Target, a DUF968 domain-containing protein from Dyadobacter: MPRIKPKRITDAGFLHFLRSLPCLCSGRMGQVTAHHLLDTGLRGMGLKSPDRYAIPLDWKIHDALHRAGDETMFLAGYGITDAMDIADQFYECYLNNDHETPYDYIMRRFL

Starting binder, a nanobody of 114 residues: QVQLQESGGGLVQAGGSLRLSCAASGSIFRIVGMGWYRQAPGKQREFVAISLRAFTDYAGSVKGRFTISRDNAKNTVYLQMNSLEPEDTAVYYCNVMTRPSDYWGQGTQVTVSA

Modelled complex:
Amino acid sequence: MPRIKPKRITDAGFLHFLRSLPCLCSGRMGQVTAHHLLDTGLRGMGLKSPDRYAIPLDWKIHDALHRAGDETMFLAGYGITDAMDIADQFYECYLNNDHETPYDYIMRRFL
Amino acid sequence: QVQLQESGGGLVQAGGSLRLSCAASGSIFRIVGMGWYRQAPGKQREFVAISLRAFTDYAGSVKGRFTISRDNAKNTVYLQMNSLEPEDTAVYYCNVMTRPSDYWGQGTQVTVSA
């Protein structure tokens, strides 16, 4: 039988990488957290979102998101309607040691 | 230096399609990204689409209707705009990234009538 994957997939290196990026919603550098996406559709036996489904948010945006209580609507207000796709593309860049493309992408949203 | 030539704008009925083009010349081997932005009257310029290395993304308001593509042989970026709505009316600008410099096209008017 194939080996059963762990219930939680972690990647601390990716989370550290995300903290080095500008905030996806504000473009601000500094005090950026790796926010695990809440609306991933992952329902199961106590599973949390894998580390790969995280996005860089500064503390002010992160706090505002939690106060809003609706992640999908909050992110849509910043023009982000498919945050999981963005997280997937950031993770792929990270795996290929391409740290520049995620940075460039975020900054270019604010031109 | 990079020179940009934009084309493809115009007037179209709601539900119609247009294809914008932006051809780059000059120091084109330095191009790392190309994208589209738009500005409607009385509003701030907004992001529409980006093609940056292998990364592609769209503003939420156009996702599913607009498609960015590149022809690397011609150093040209396209924006295929389908299912156009009056709210898409704006001047559309091409942007080219060469690090550390950005280059902007002159803009092309897109007008979508009801």

The site was largely helical. Its center was formed by target residues T101, D104, Y105 and R108, with Q89 and F90 alongside and charged groups such as D85, E100 and R109 around the edges. The nanobody approached it with CDR2, CDR3 and part of its framework. Residues are numbered sequentially along each chain, not by an antibody scheme. All structures and binding outcomes here are predictions drawn from modeled interfaces, not measurements. Each round altered the best design so far, called the parent.

Round 1 introduced L52H/F55M/D57L into CDR2. The binder's L52 had rested on target T101, D104 and Y105, and its F55 on Q89, F90, T101 and Y105. Its D57 had hydrogen-bonded to Y105 and formed a salt bridge with R109. Predicted affinity fell sharply, and no reliable pose emerged. All three side chains had surrounded target Y105, so that patch may have lost too much support at once.

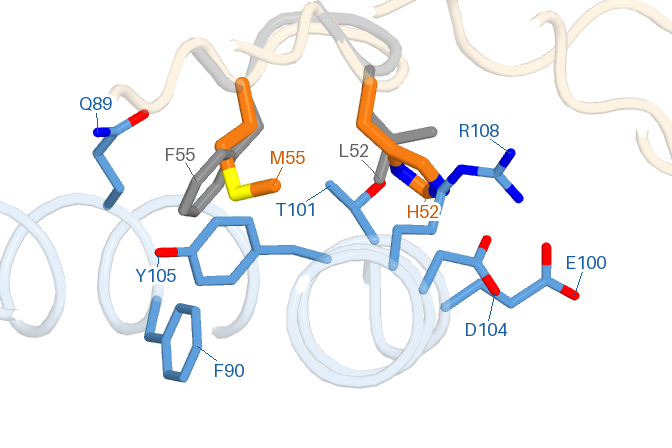
L52H and F55M with target F90, T101 and Y105; in close-ups, old side chains are gray, new ones orange and target residues blue. Throughout, dashed lines are the polar contacts of just the one model drawn; the text goes by what most predictions agree on, which may be fewer bonds.

Round 2 tried L52F/F55Y/N95S, enlarging the same two packing residues and shortening the binder's N95, a CDR3 residue hydrogen-bonded to target R108. The variant was predicted to underperform the parent badly, and its placement was uncertain. The added bulk may have crowded the helical surface, while serine may have fallen short of R108.

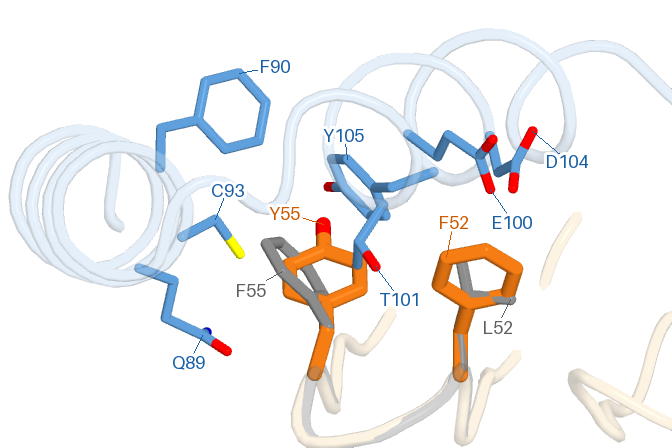
L52F and F55Y with target F90, T101 and Y105.

Round 3 made R99K/D102W in CDR3, where R99 had formed salt bridges with target E100 and D104, and D102 with target R108. The modeled interface was much less stable, with no well-defined arrangement. Lysine keeps the charge but lacks arginine's broad hydrogen-bonding head, and tryptophan is far larger than aspartate; either could have been responsible.

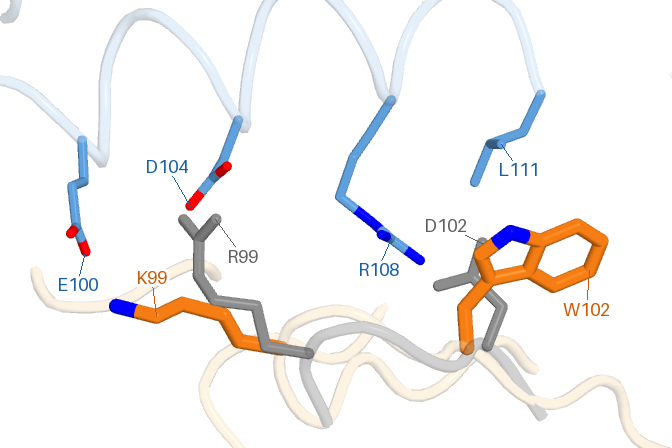
R99K and D102W with target E100, D104 and R108.

Round 4 combined L52D/F55Y/R99K, changing the two CDR2 residues that shared target T101 and Y105 and the arginine paired with E100 and D104. In the model this looked like a far worse binder, with no settled pose. Aspartate at 52 would bring a negative charge close to target D104, a plausible penalty, although both other substitutions had also appeared in unsuccessful variants.

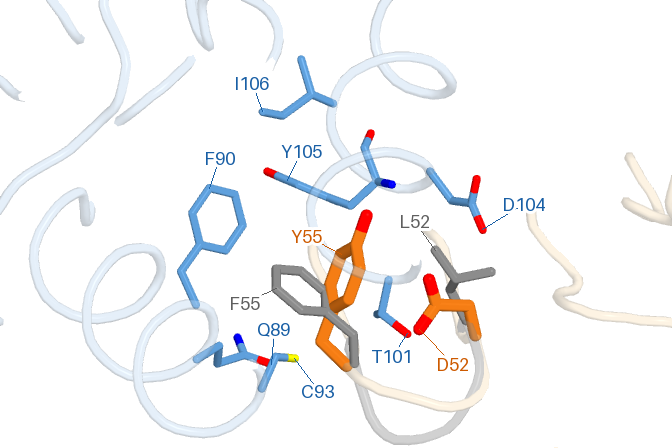
L52D and F55Y with target F90, D104 and Y105.

Round 5 paired F55L/R99Q, replacing the ring that lay against target F90 and Y105 and the charge that faced E100 and D104. One would expect this variant to bind much more weakly than the parent, and it could not be placed reliably. The likely costs were a smaller packing surface and the loss of ion pairing.

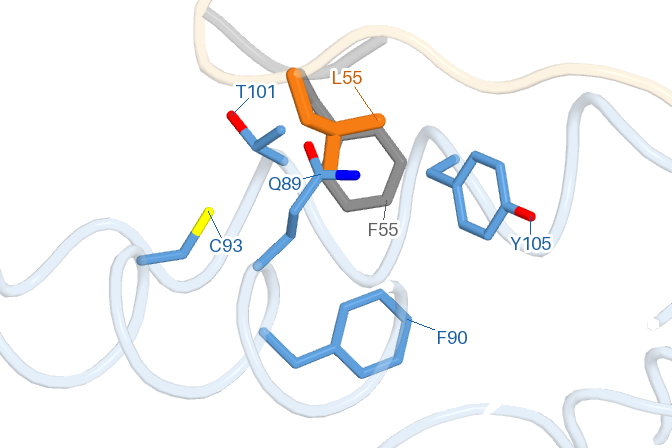
F55L with target Q89, F90 and Y105.

Round 6 tested L52V/D102S, shortening the leucine over target T101, D104 and Y105 and removing the acid paired with R108. Predicted binding was better than that of the parent, and the variant took its place. V52 kept the same partners, while S102 made no lasting contact. The binder's D57 now paired with target R108, V32 reached D104 and F55 reached I86, though framework Y37 and F47 lost their contacts. The D102 salt bridge was evidently dispensable here, perhaps because D57 could take over.

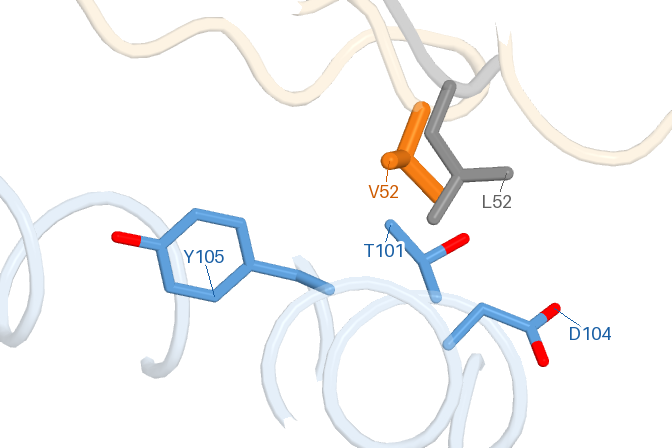
L52V with target T101, D104 and Y105.

Round 7 made R53K/F55Y in CDR2. R53 had hydrogen-bonded to target T101 and paired with D104, and F55 had been nestled among I86, Q89, F90, T101 and Y105. Computed affinity dropped steeply, leaving no dependable pose. F55Y had now appeared repeatedly in poor variants, suggesting that the pocket had little room for a hydroxyl.

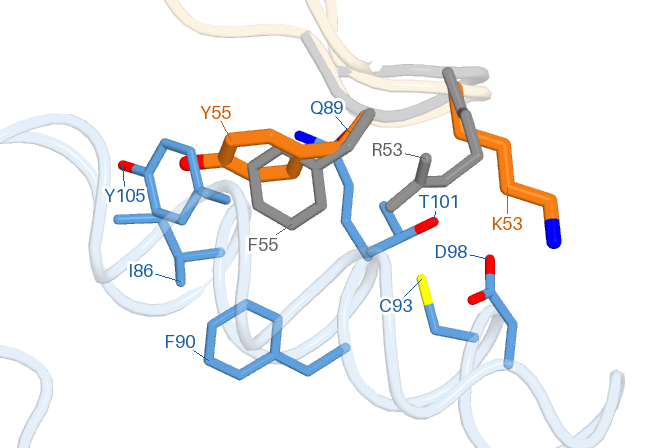
R53K and F55Y with target F90, D98, T101 and Y105.

Round 8 introduced I50V/D57N/P100T. The binder's I50 and D57 had both engaged target Y105 and R108, whereas its P100 had no regular partner. This binder was predicted to fall far behind the parent, and its pose was unresolved. Trimming I50 and neutralizing D57 probably loosened the hold on those target residues, and losing proline may have relaxed CDR3.

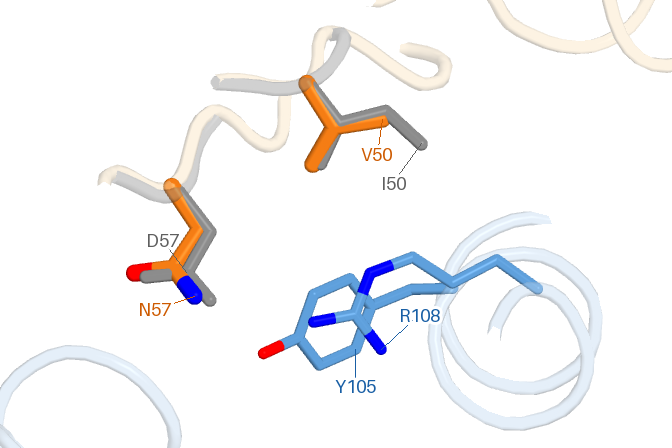
I50V and D57N with target Y105 and R108.

Round 9 tried V52I/A59Y in CDR2, where V52 had touched target T101, D104 and Y105 and A59 had made no consistent contact. The modeled interface was more stable, and this design became the parent. I52 lay against D104 and Y105, while Y59 only grazed target T81. The binder's G60 gained a backbone hydrogen bond to T81 and S102 met L111, but D57 lost its salt bridge to R108 and sat near the like-charged D85. Slightly fuller packing may have helped, though these mixed changes do not clearly explain the gain.

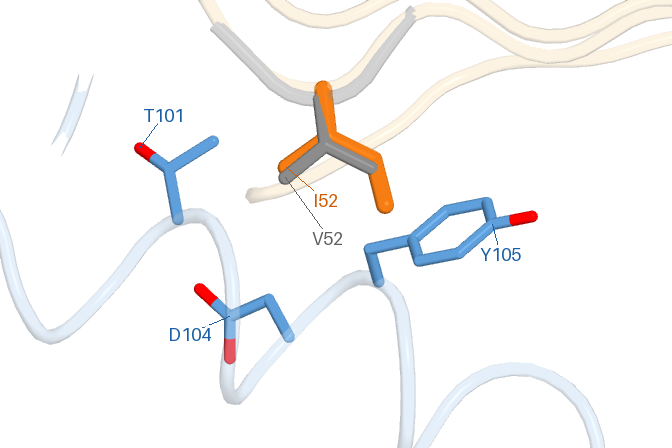
V52I with target T101, D104 and Y105.

Round 10 combined R53K/T56Q/S102G. R53 had bonded to target T101, D104 and the backbone of E100; T56 had hydrogen-bonded through its backbone to Q89; and S102 had touched L111. The variant looked like a better binder in the model and became the parent. The pose shifted: K53 paired with target D98, Q56 kept the backbone bond, and G102 merely brushed R108. Framework Y37 regained its contacts with R108 and L111, and R45 bonded to the backbone of L111, while the V32 contact with D104, the F55 contact with I86 and the G60 bond to T81 disappeared. Renewed framework support may have outweighed those losses. R53K was thus acceptable in this setting, which cast further suspicion on F55Y in round 7.

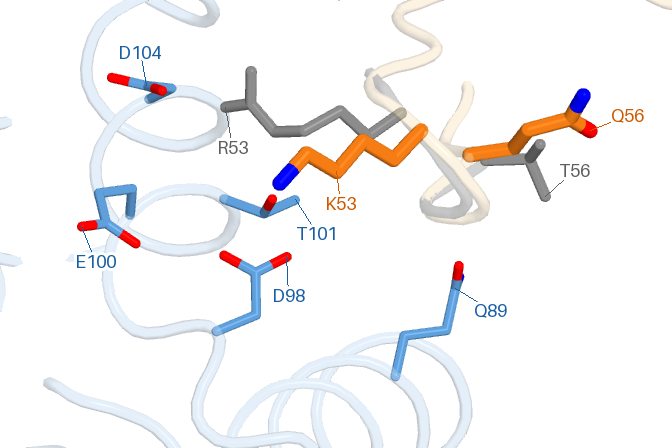
R53K and T56Q with target Q89, D98, T101 and D104.

Round 11 made I52T/Y59F. In the new parent, I52 had covered target T101, D104 and Y105, and Y59 had rested on G79. Much weaker binding would be expected of this variant, for which no clear pose was found. Threonine resembles the tolerated valine in shape, so its polarity may have been the difficulty, but the loss of the Y59 hydroxyl could also have mattered.

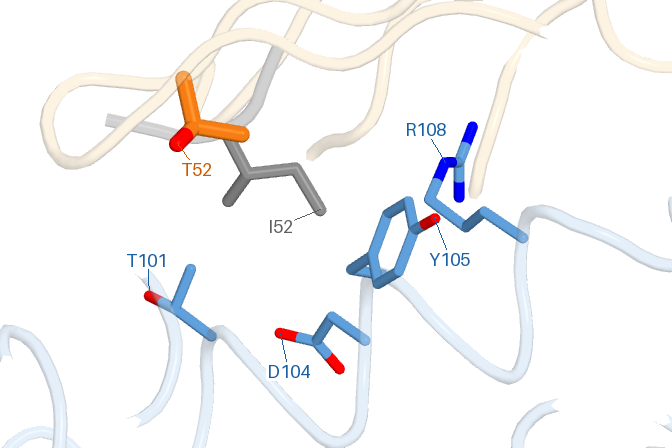
I52T with target T101, D104 and Y105.

Round 12 tested I28N/I52L/Q56T. I28, in CDR1, had no steady partner, I52 had occupied the patch at target Y105, and Q56 had bonded through its backbone to Q89. Predicted binding was worse than the parent's, although a pose was retained. N28 stayed clear of the target, T56 kept the backbone bond, L52 additionally touched target R108, and the binder's N95 gained a backbone bond to that arginine. The contacts do not account for the decline; having more of them did not make a better design.

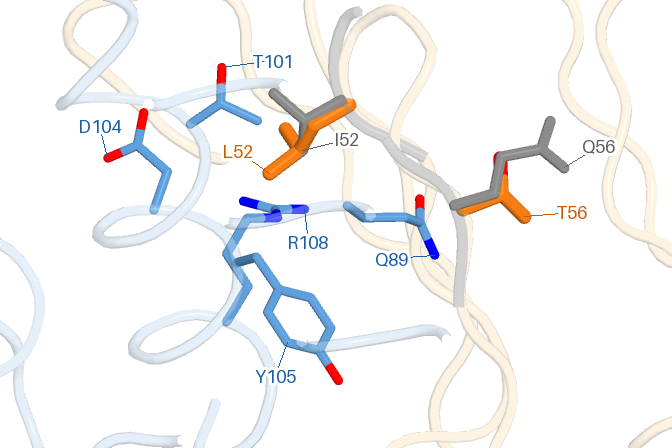
I52L and Q56T with target Q89, Y105 and R108.

Round 13 paired F55L/N95D, altering the ring beside target F90 and Y105 and the amide bonded to R108. Predicted affinity decreased greatly, and the pose became uncertain. Aspartate might seem a natural partner for arginine, but any such attraction did not rescue the variant. Lost aromatic packing or the cost of burying a charge could explain this.

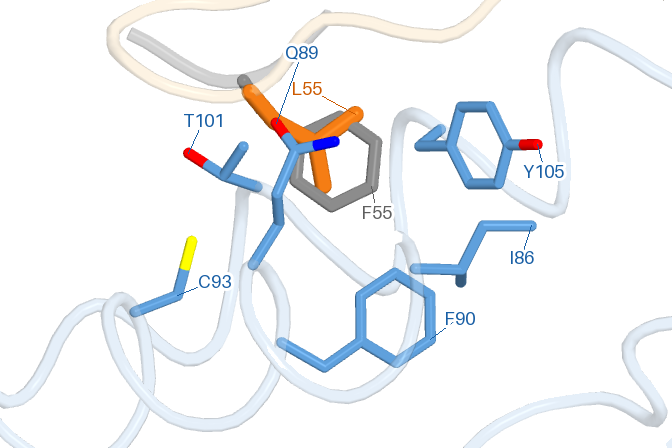
F55L with target Q89, F90 and Y105.

Round 14 introduced K53W/F55L, replacing the lysine paired with target D98 and the phenylalanine among Q89, F90, T101 and Y105. The resulting binder was computed to perform far below the parent and had no trustworthy pose. Tryptophan could not supply the salt bridge, and leucine probably filled the neighboring pocket less well.

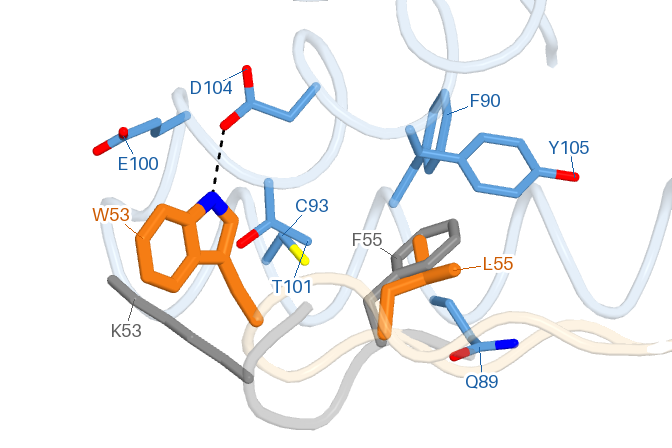
K53W and F55L with target F90, E100, T101 and Y105.

Round 15 tried I52Q/F55D at the two hydrophobic residues sharing target T101 and Y105. The interface was predicted to be much less stable, and no convincing arrangement remained. Polar groups here would presumably have to shed water without finding adequate partners.

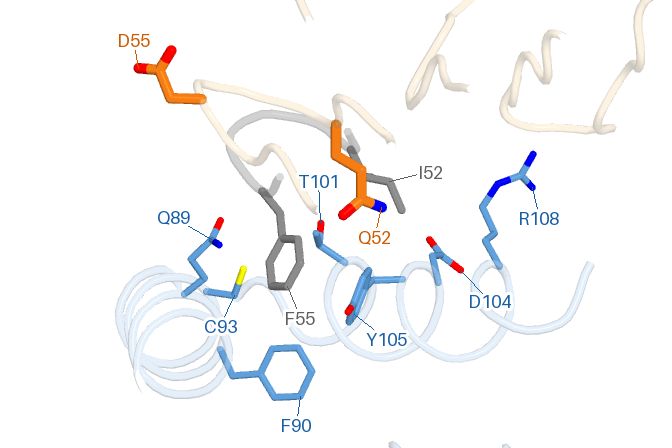
I52Q and F55D with target F90, T101 and Y105.

Round 16 made Q56K/M97R. Q56 had bonded through its backbone to target Q89, and M97, in CDR3, had lain against D104 and R108. In the model the variant looked neither better nor worse than the parent, which was retained. K56 preserved the backbone bond. R97 formed a salt bridge with D104 but lay against the like-charged R108, and the binder's R99 lost its own bridge to D104. I52 also reached R108. One ion pair had apparently been traded for another.

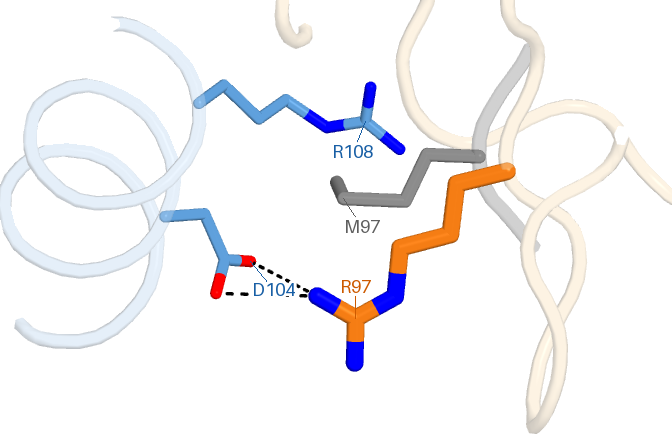
M97R with target D104 and R108.

Round 17 combined I52L/D57H/Y59W. I52 had sat on the central patch and Y59 on target G79, while D57 had touched I86, hydrogen-bonded to Y105 and paired with R109. The variant would be expected to bind far more weakly, and it lacked a credible pose. Since leucine at 52 had allowed a pose before, the lost acid or the larger ring at 59 seemed the likelier cause.

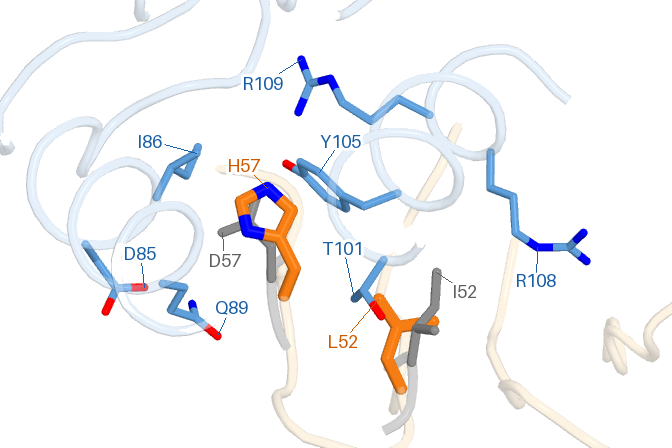
I52L and D57H with target D85, Y105 and R109.

Round 18 tested I52E/Y59Q/N95W, at positions that had contacted target D104 and Y105, G79, and R108, respectively. Predicted binding was far poorer than the parent's, with no reliable placement. Glutamate may have been repelled by D104, glutamine offered no ring to lay on G79, and tryptophan may have crowded R108.

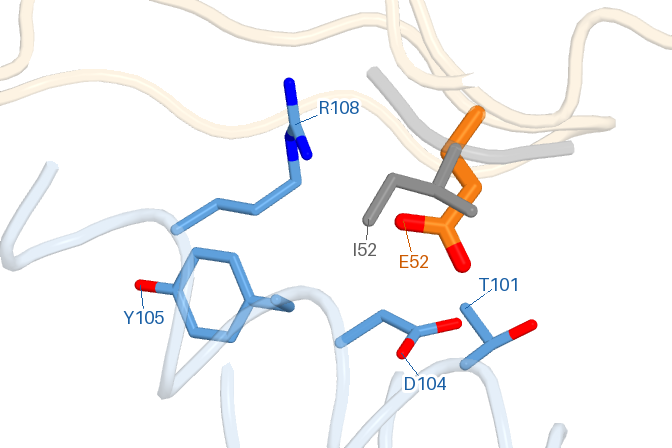
I52E with target D104, Y105 and R108.

Round 19 made Q56T/Y59A, restoring the starting residues at the backbone bond to target Q89 and the contact with G79. Modeled affinity fell markedly, and the pose was ill-defined. Both residues had served in earlier parents, so their value apparently depended on context. Because Q56T had accompanied a milder decline in round 12, the shifted pose may have come to rely on Y59.

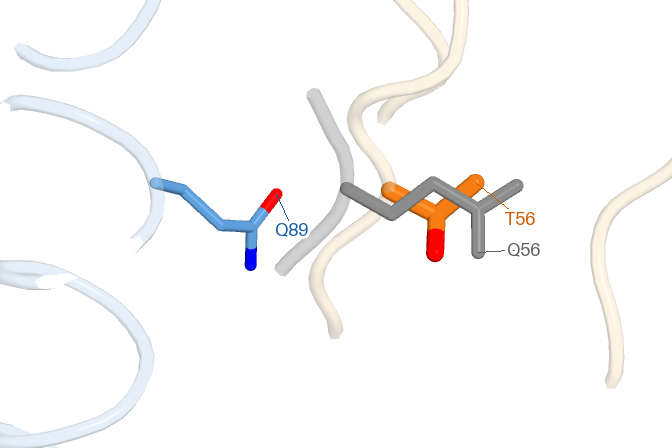
Q56T with target Q89.

The best design was therefore that of round 10, carrying L52I/R53K/T56Q/A59Y/D102G relative to the start. It was predicted to bind far better than the starting nanobody, and its interface was modeled with confidence.

Final binder: QVQLQESGGGLVQAGGSLRLSCAASGSIFRIVGMGWYRQAPGKQREFVAISIKAFQDYYGSVKGRFTISRDNAKNTVYLQMNSLEPEDTAVYYCNVMTRPSGYWGQGTQVTVSA

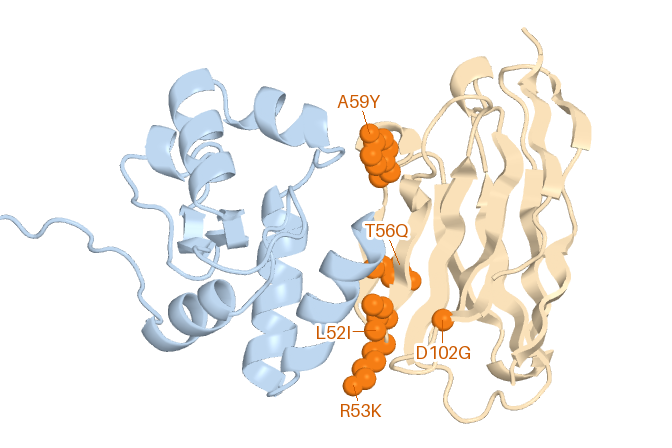
The final complex, with the target pale blue, the binder pale orange and side chains that differ from the start as orange spheres.

The predictions favored a hydrophobic core over target T101 and Y105, built from binder I50, a branched aliphatic residue at 52 (isoleucine in the best design) and F55, which also reached F90. Every variant with a polar, charged or aromatic residue at 52, or any replacement of F55, fared much worse. Substitutions always came in groups, however, so these preferences are inferences.

Around that core, the models favored matched polar partners: binder D57 for target Y105 and R109, N95 for R108, R99 for D104, K53 for D98, and framework K63 for D82 and D85. Tyrosine was preferred at 59, against target G79, while framework Y37, R45 and W104 held the target near L111. Position 56 bonded through its backbone and accepted several side chains, and a small neutral residue sufficed at 102. The predictions argued against giving up D57, N95 or R99, placing tryptophan at the interface positions tested, or expecting a gain from a new charge that competes for an already paired target residue.